User: My target is a DUF6980 family protein from Cellvibrionales: MFNASVKMISNHCCEKMRSNLGTDIAIKYIPKFREYGVLILDGGSSFQEIDFCPWCGSKLPDSLRDEWFEIVFDKMGLDSSDDPGVPENMKSDLWWIQGNID

My starting design is an 89-residue minibinder: NPPLQRRPVRLYGAELLSAKEKRRVENLLNYLANGDERRAERYAAYLISAYYPSIEVEELERTPEASRYRVRITFFSGEVVEVIGEVEN

Backbone model:
């Protein structure tokens, strides 16, 4: 039997948040930005950030989207989020769960 | 591309902007003042895709000491906020 380390599954604020993410419910979570939002039903991928869980009412963590773009644009000198120069750890939550931001 | 050298920005008329919104305007103006039109354009496109129906920037003045811009932000409510930004050279 492997002593497999239990992966830290995203803890999110409550069971309803965990169970509704990734379903047909129009609440989305973007790991690389640590951002929660509601999908705008315009046929595209637009969505609007939310600050509180609609089920449990907890304050959600602040989005890191602005911080992500500042690193990519300011520090790395890139001009597109799709640039191949974006590090792999910044395409997921790894860049911020490693404590690389304040 | 070299890292951005951030320059101090003074904003006038920004009383209705949150701290995050002020920071976004400061970033946009820094890209423009550094002569990086491509990053400025891409950053403006990001802001429109994420937060605002439109954002417009006009350079008002460029002196040896500072560059001045007019920024007009249209919110989804239909309100328009006009900010004057001054980037120190």
């Amino acid at each position: 039997m492997f002593n497999a380390s239990v992966k830290m599954i995203s803890n999110h604020c409550c069971e309803k948040m965990r169970s509704n993410l990734g379903t047909d419910i129009a609440i989305k979570y973007i790991p690389k930005f640590r951002e929660y939002g509601v999908l705008i039903l315009d046929g595209g991928s637009s969505f609007q950030e939310i600050d509180f869980c609609p089920w449990c009412g907890s304050k959600l963590p602040d989005s890191l989207r602005d911080e992500w773009f500042e690193i990519v644009f300011d520090k790395m000198g890139l001009d597109s989020s799709d640039d191949p120069g974006v590090p792999e750890n910044m395409k997921s939550d790894l860049w911020w769960i490693q404590g690389n931001i304040d | 591309n070299p890292p951005l050298q951030r320059r101090p920005v003074r904003l006038y008329g920004a009383e209705l902007l949150s701290a995050k919104e002020k920071r976004r305007v400061e970033n946009l103006l820094n890209y423009l003042a550094n002569g990086d039109e491509r990053r400025a354009e891409r950053y403006a496109a990001y802001l429109i895709s994420a937060y605002y129906p439109s954002i417009e920037v006009e350079e008002l003045e460029r002196t040896p000491e500072a560059s001045r811009y007019r920024v007009r932000i249209t919110f989804f409510s239909g309100e328009v906020v006009e900010v004057i930004g001054e980037v120190e050279n």

How does it sit on the target?

Advisor: Its first two helices meet an acidic target helix and the following loop. Binder Arg6, Arg23, Arg24 and Arg38 form salt bridges with target Asp74, Glu70, Asp66 and Asp79, respectively. Binder Tyr31, Arg39, Arg42 and Tyr43 surround target Phe73, while binder Tyr46, Ala50 and Tyr51 rest against target Arg65. All structures and binding effects here are computed, not measured.

User: What happens with p.Tyr31Glu and p.Arg38Phe together?

Advisor: Predicted affinity decreases sharply, and the starting design remains the baseline. The mutant cannot be placed reliably, so its contacts are unknown. It plausibly suffers from putting a negative charge beside target Asp74, to which binder Tyr31 hydrogen-bonds, but it also removes the arginine paired with target Asp79.

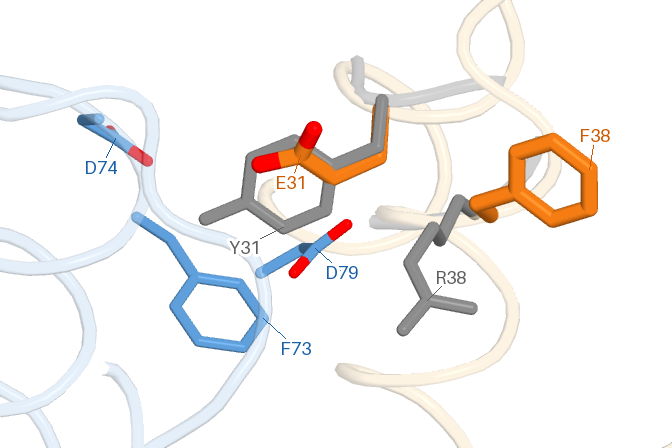
Changes p.Tyr31Glu and p.Arg38Phe are overlaid on the baseline pose, with old side chains gray, new ones orange, and target Phe73, Asp74 and Asp79 blue. Here and below, any dashes link polar atoms that lie close in one sampled model; some don't hold up in repeat predictions, and the text doesn't count them.

User: What about p.Ala50Pro?

Advisor: It is predicted to improve binding and becomes the baseline. This binder loop residue trades contact with target Arg65 for packing and a backbone hydrogen bond with target Phe47. Proline restricts the backbone, which may hold the loop against the target strand.

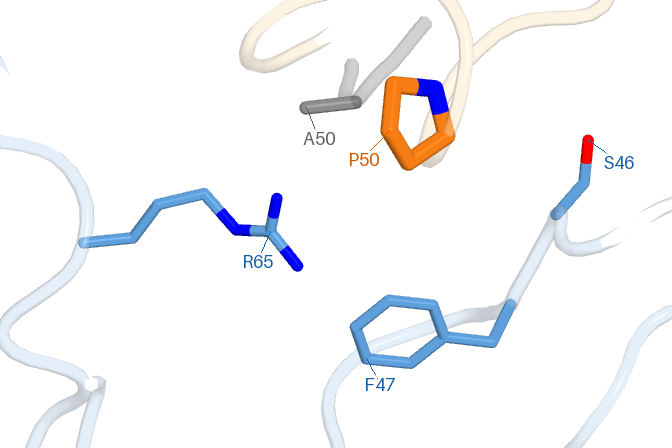
Change p.Ala50Pro is shown with target Ser46, Phe47 and Arg65.

User: And p.Arg38Glu?

Advisor: Predicted affinity is essentially unchanged, so the baseline stays. The salt bridge to target Asp79 gives way to neighbouring like charges. New contacts, including a hydrogen bond from binder Asn27 to target Glu70, may compensate.

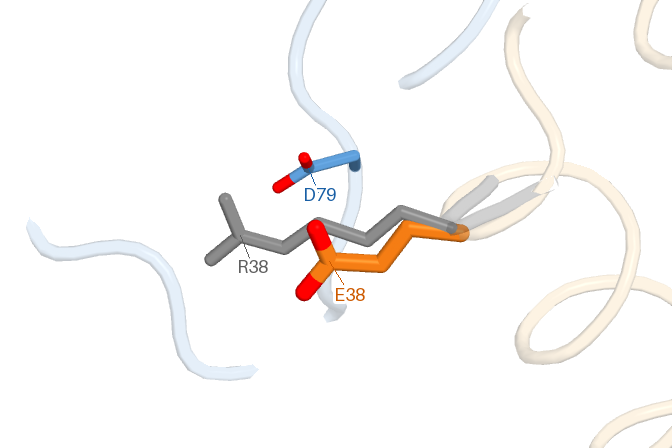
Change p.Arg38Glu appears beside target Asp79.

User: How do p.Pro3Lys and p.Tyr31His fare?

Advisor: The pair is predicted to impair binding. Binder Lys3 lies against target Lys75, which proline only grazes. Binder His31 keeps the hydrogen bond to target Asp74 but loses packing on target Phe73. Either charge repulsion or the smaller ring could be responsible.

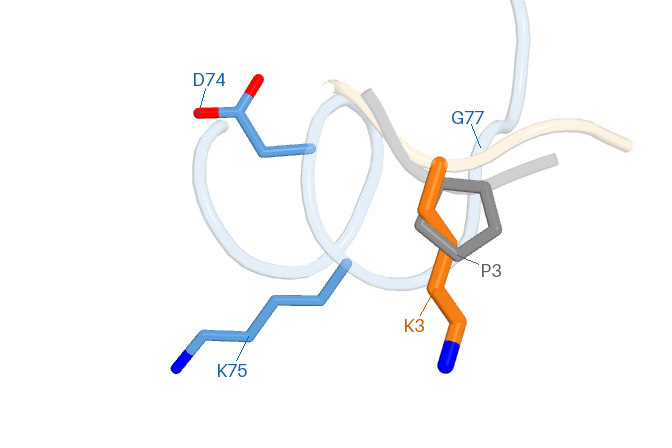
Change p.Pro3Lys is shown with target Asp74, Lys75 and Gly77.

User: What does p.Tyr43Lys do?

Advisor: Predicted affinity decreases. Lysine still touches target Phe73, but binder Arg39 leaves that ring and binder Arg38 loses its bridge to target Asp79. An aromatic residue here may help organize its neighbours.

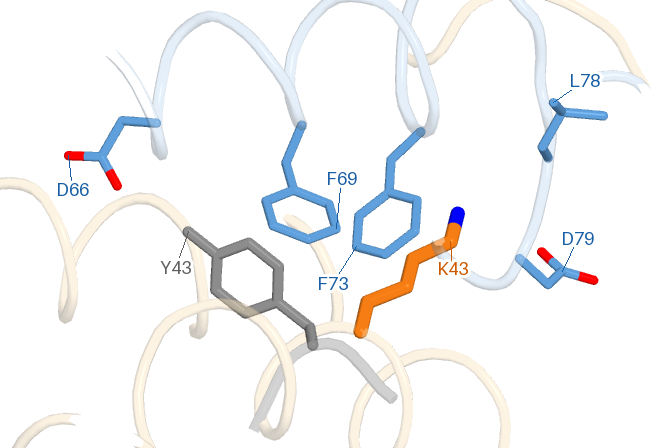
Change p.Tyr43Lys appears with target Phe69, Phe73 and Asp79.

User: What about combining p.Leu4Val, p.Tyr46Asn and p.Tyr51Trp?

Advisor: Predicted affinity increases, and all three changes enter the baseline. Binder Asn46 adds a side-chain hydrogen bond and packing with target Arg65, while giving up target Phe73 and Ser81. Binder Trp51 stays against target Arg65, exchanging tyrosine's hydrogen bonds for one to target Glu49. Binder Val4 keeps the packing on target Asp74 without the backbone bond. A better fit around target Arg65 is plausible, though no change is isolated.

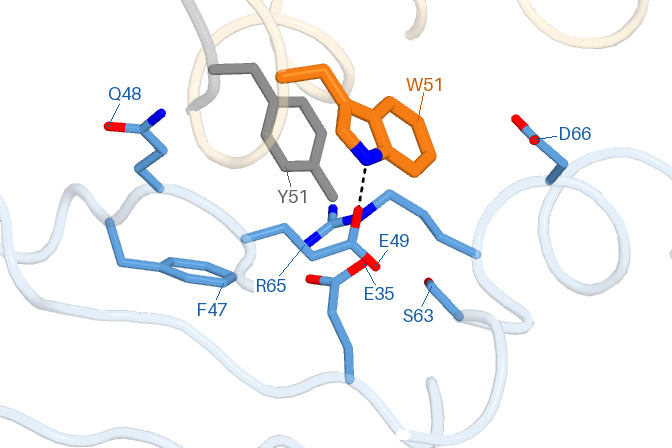
Change p.Tyr51Trp is shown with target Glu35, Glu49, Arg65 and Asp66.

User: And p.Tyr31Ile?

Advisor: This is predicted to impair binding severely, and no reliable pose emerges. Tyrosine lies against target Phe73 and hydrogen-bonds to target Asp74. Isoleucine has neither ring nor hydroxyl, suggesting that hydrophobicity alone is insufficient.

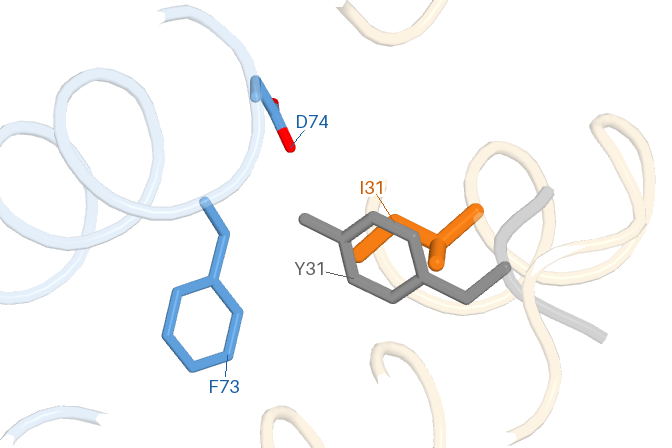
Change p.Tyr31Ile appears with target Phe73 and Asp74.

User: How does p.Ser49Pro compare?

Advisor: It lowers predicted affinity. Proline touches target Ser46 but cannot donate serine's hydrogen bond to the backbone of target Phe47. Binder Pro50 also loses its backbone bond to target Glu49, so the loop probably pairs less well with the strand.

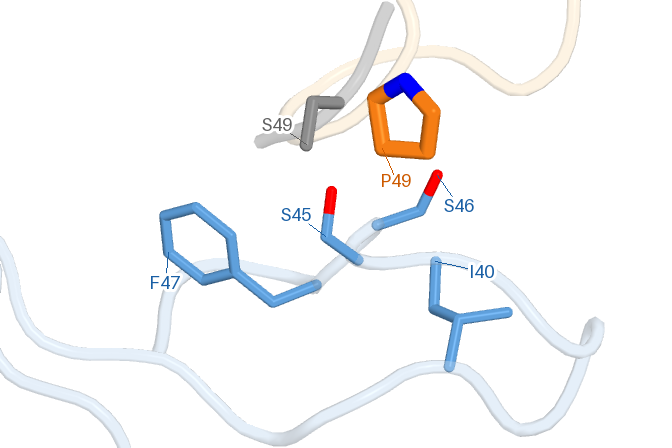
Change p.Ser49Pro is shown with target Ser46 and Phe47.

User: What of p.Asn46Lys, p.Ser49Arg and p.Pro50Ala?

Advisor: Predicted affinity decreases greatly, with no trustworthy pose to inspect. The changes replace residues that engage target Phe47, Glu49 and Arg65. Positive charge near that arginine and a looser loop could both contribute.

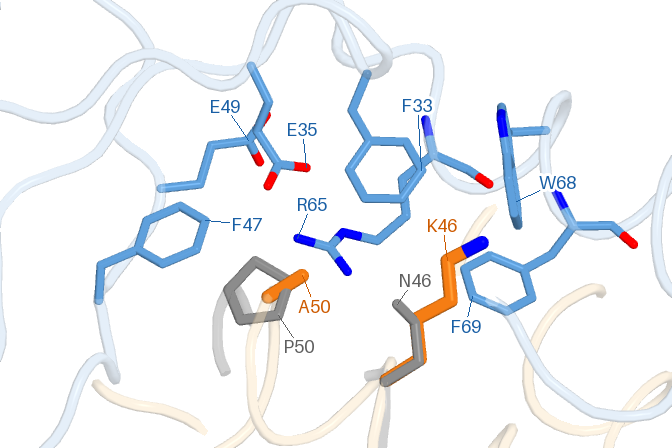
Changes p.Pro50Ala and p.Asn46Lys are overlaid on the baseline pose near target Phe47, Glu49, Arg65 and Phe69.

User: And p.Asn46Leu alone?

Advisor: The mutant is predicted to bind more weakly. Leucine retains the backbone bond to target Arg65 and contact with target Phe69, but loses the side-chain hydrogen bond and packing with that arginine. Since leucine and asparagine are similar in size, the polar amide seems to matter.

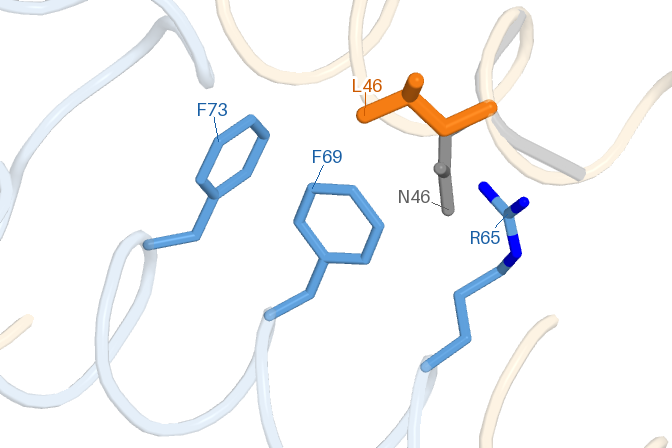
Change p.Asn46Leu appears with target Arg65, Phe69 and Phe73.

User: What does p.Phe76Leu do?

Advisor: It is predicted to impair binding. Binder Phe76 rests on target Ile40 and Gln48, which the smaller leucine hardly reaches. This patch appears to need the ring's bulk, although salt bridges elsewhere also disappear.

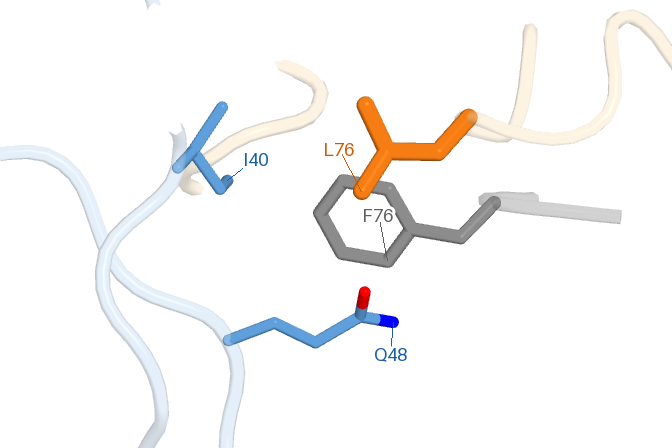
Change p.Phe76Leu is shown with target Ile40 and Gln48.

User: And p.Phe75Tyr?

Advisor: Predicted affinity increases, making this mutant the baseline. Neither residue at this binder strand position touches the target consistently, so the contacts do not explain the gain.

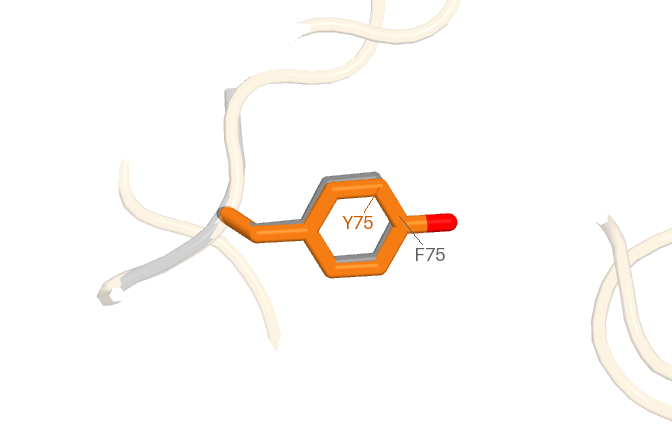
Change p.Phe75Tyr is shown with no target residue nearby.

User: How about p.Arg42Glu with p.Pro50Phe?

Advisor: Together they are predicted to impair binding greatly. Binder Glu42 still meets target Phe73 but loses arginine's salt bridge and hydrogen bond with target Asp79. Binder Phe50 keeps proline's packing partners without its backbone bond to target Glu49. Either loss could matter.

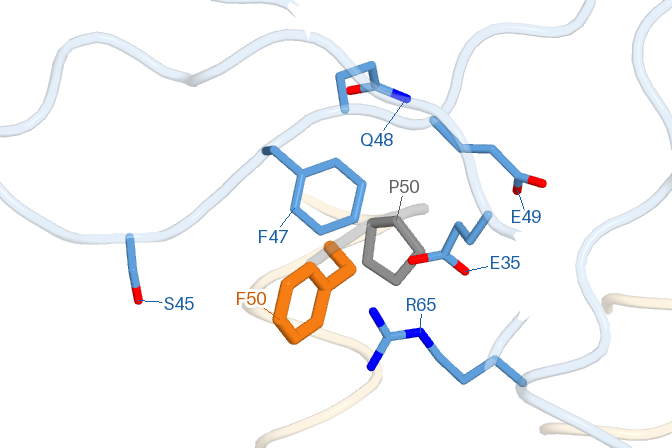
Change p.Pro50Phe appears with target Phe47, Glu49 and Arg65.

User: What happens with p.Asn1Gln, p.Arg38Leu and p.Arg42Lys?

Advisor: There is a large decrease in predicted affinity. Binder Gln1 loses the hydrogen bond to target Gly77, while binder Leu38 preserves packing on target Asp79. Binder Lys42, though still positive, loses target Asp79 and Ser80. Arginine's broad hydrogen-bonding tip may be needed there, but this mutant cannot establish that.

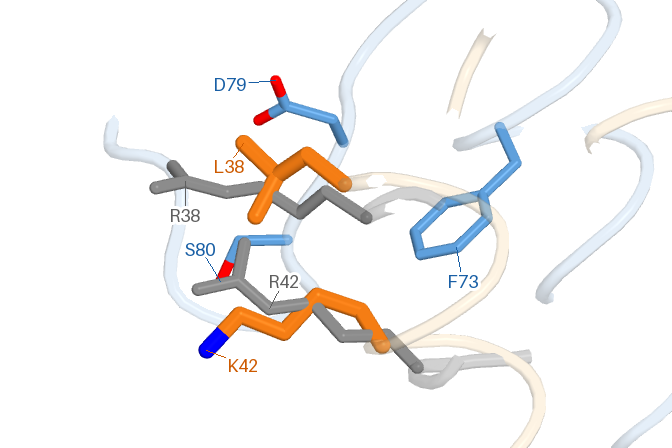
Changes p.Arg42Lys and p.Arg38Leu are shown with target Phe73, Asp79 and Ser80.

User: And p.Asn34Gln with p.Pro53Gln?

Advisor: They are predicted to improve binding, and both join the baseline. Neither position has a persistent target contact before or after, leaving the reason unclear.

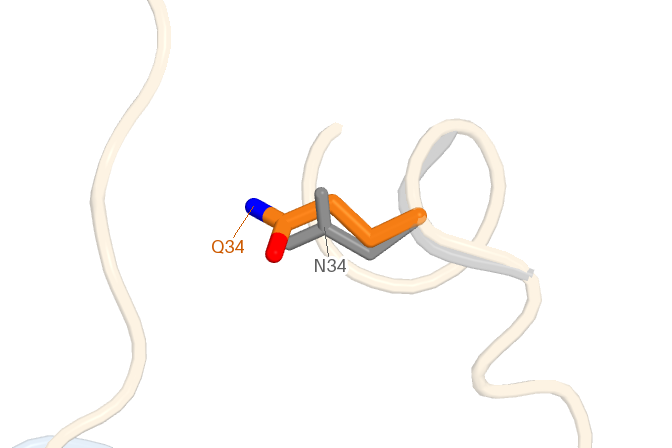
Change p.Asn34Gln appears with no target residue in range.

User: What about p.Asn27Thr, p.Tyr31Lys and p.Tyr43Phe?

Advisor: Predicted affinity decreases steeply. Binder Lys31 forms a salt bridge with target Asp74 but abandons target Phe73, and binder Phe43 loses target Phe69. Binder Thr27, like asparagine, only brushes the target. The new charge pairing apparently cannot make up for the lost packing.

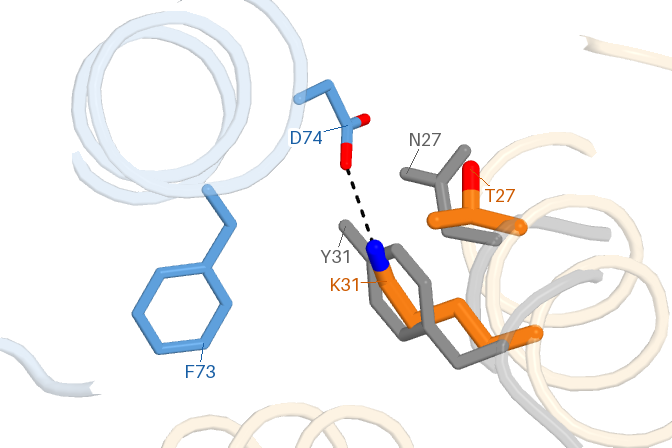
Changes p.Tyr31Lys and p.Asn27Thr are shown with target Phe73 and Asp74.

User: How do p.Asn1Asp and p.Arg24Glu compare?

Advisor: They are predicted to impair binding severely, leaving no dependable pose. In the baseline, binder Asn1 hydrogen-bonds to target Gly77 and binder Arg24 pairs with target Asp66. Both replacements bring negative charge toward an acidic surface, so repulsion is a likely cause.

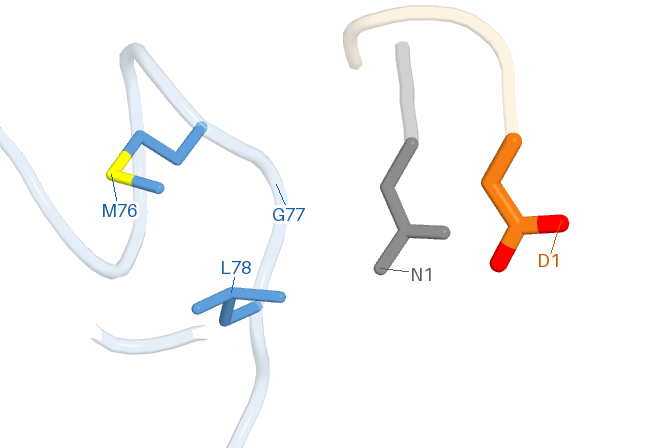
Change p.Asn1Asp is overlaid on the baseline pose beside target Met76, Gly77 and Leu78.

User: And p.Tyr43Asn?

Advisor: Predicted affinity decreases substantially. Tyrosine packs against target Phe69 and Phe73, whereas asparagine only skims the latter. A short polar side chain probably leaves this hydrophobic patch poorly covered.

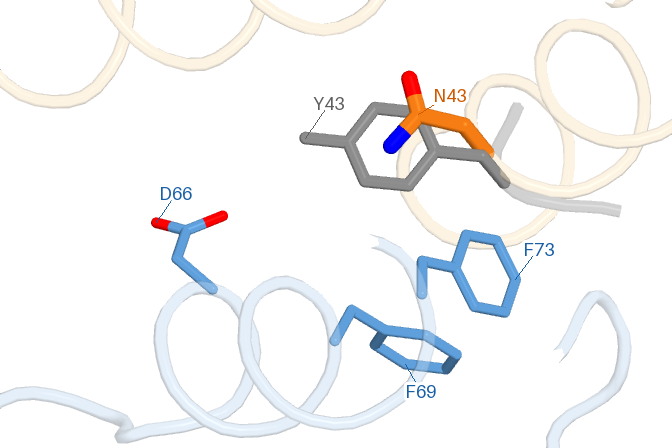
Change p.Tyr43Asn appears with target Asp66, Phe69 and Phe73.

User: Which design is best overall, and what does this target want?

Advisor: The current baseline is best, with predicted binding far better than at the start. It carries p.Leu4Val, p.Asn34Gln, p.Tyr46Asn, p.Ala50Pro, p.Tyr51Trp, p.Pro53Gln and p.Phe75Tyr.

Its sequence is: NPPVQRRPVRLYGAELLSAKEKRRVENLLNYLAQGDERRAERYAANLISPWYQSIEVEELERTPEASRYRVRITYFSGEVVEVIGEVEN

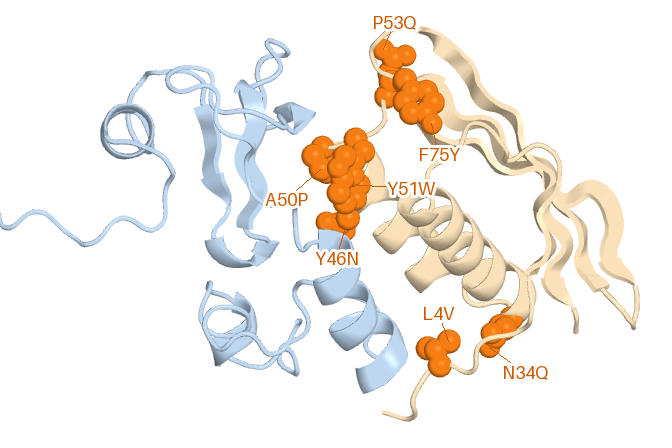
The final complex shows the target in pale blue, the binder in pale orange, and side chains differing from the start as orange spheres.

The predictions favor an aromatic centre bordered by positive charge. Binder Tyr31 and Tyr43 cover target Phe73, with the former also bonding to target Asp74 and the latter reaching target Phe69. Binder Lys20, Arg23, Arg24 and Arg42 pair with target Asp62, Glu70, Asp66 and Asp79, respectively, though none is tested alone.

Around target Arg65 and the nearby strand, they favor a polar amide at binder position 46, a hydrogen-bond donor at 49, proline at 50 and a large ring at 76. Binder Trp51 fits here too, with support only from a combined mutant.

They argue against smaller or nonaromatic replacements for binder Tyr31 and Tyr43, proline at binder position 49 and, less certainly, acidic residues at 24 and 42. Binder position 38, by contrast, tolerates charge reversal in the design where it is tried.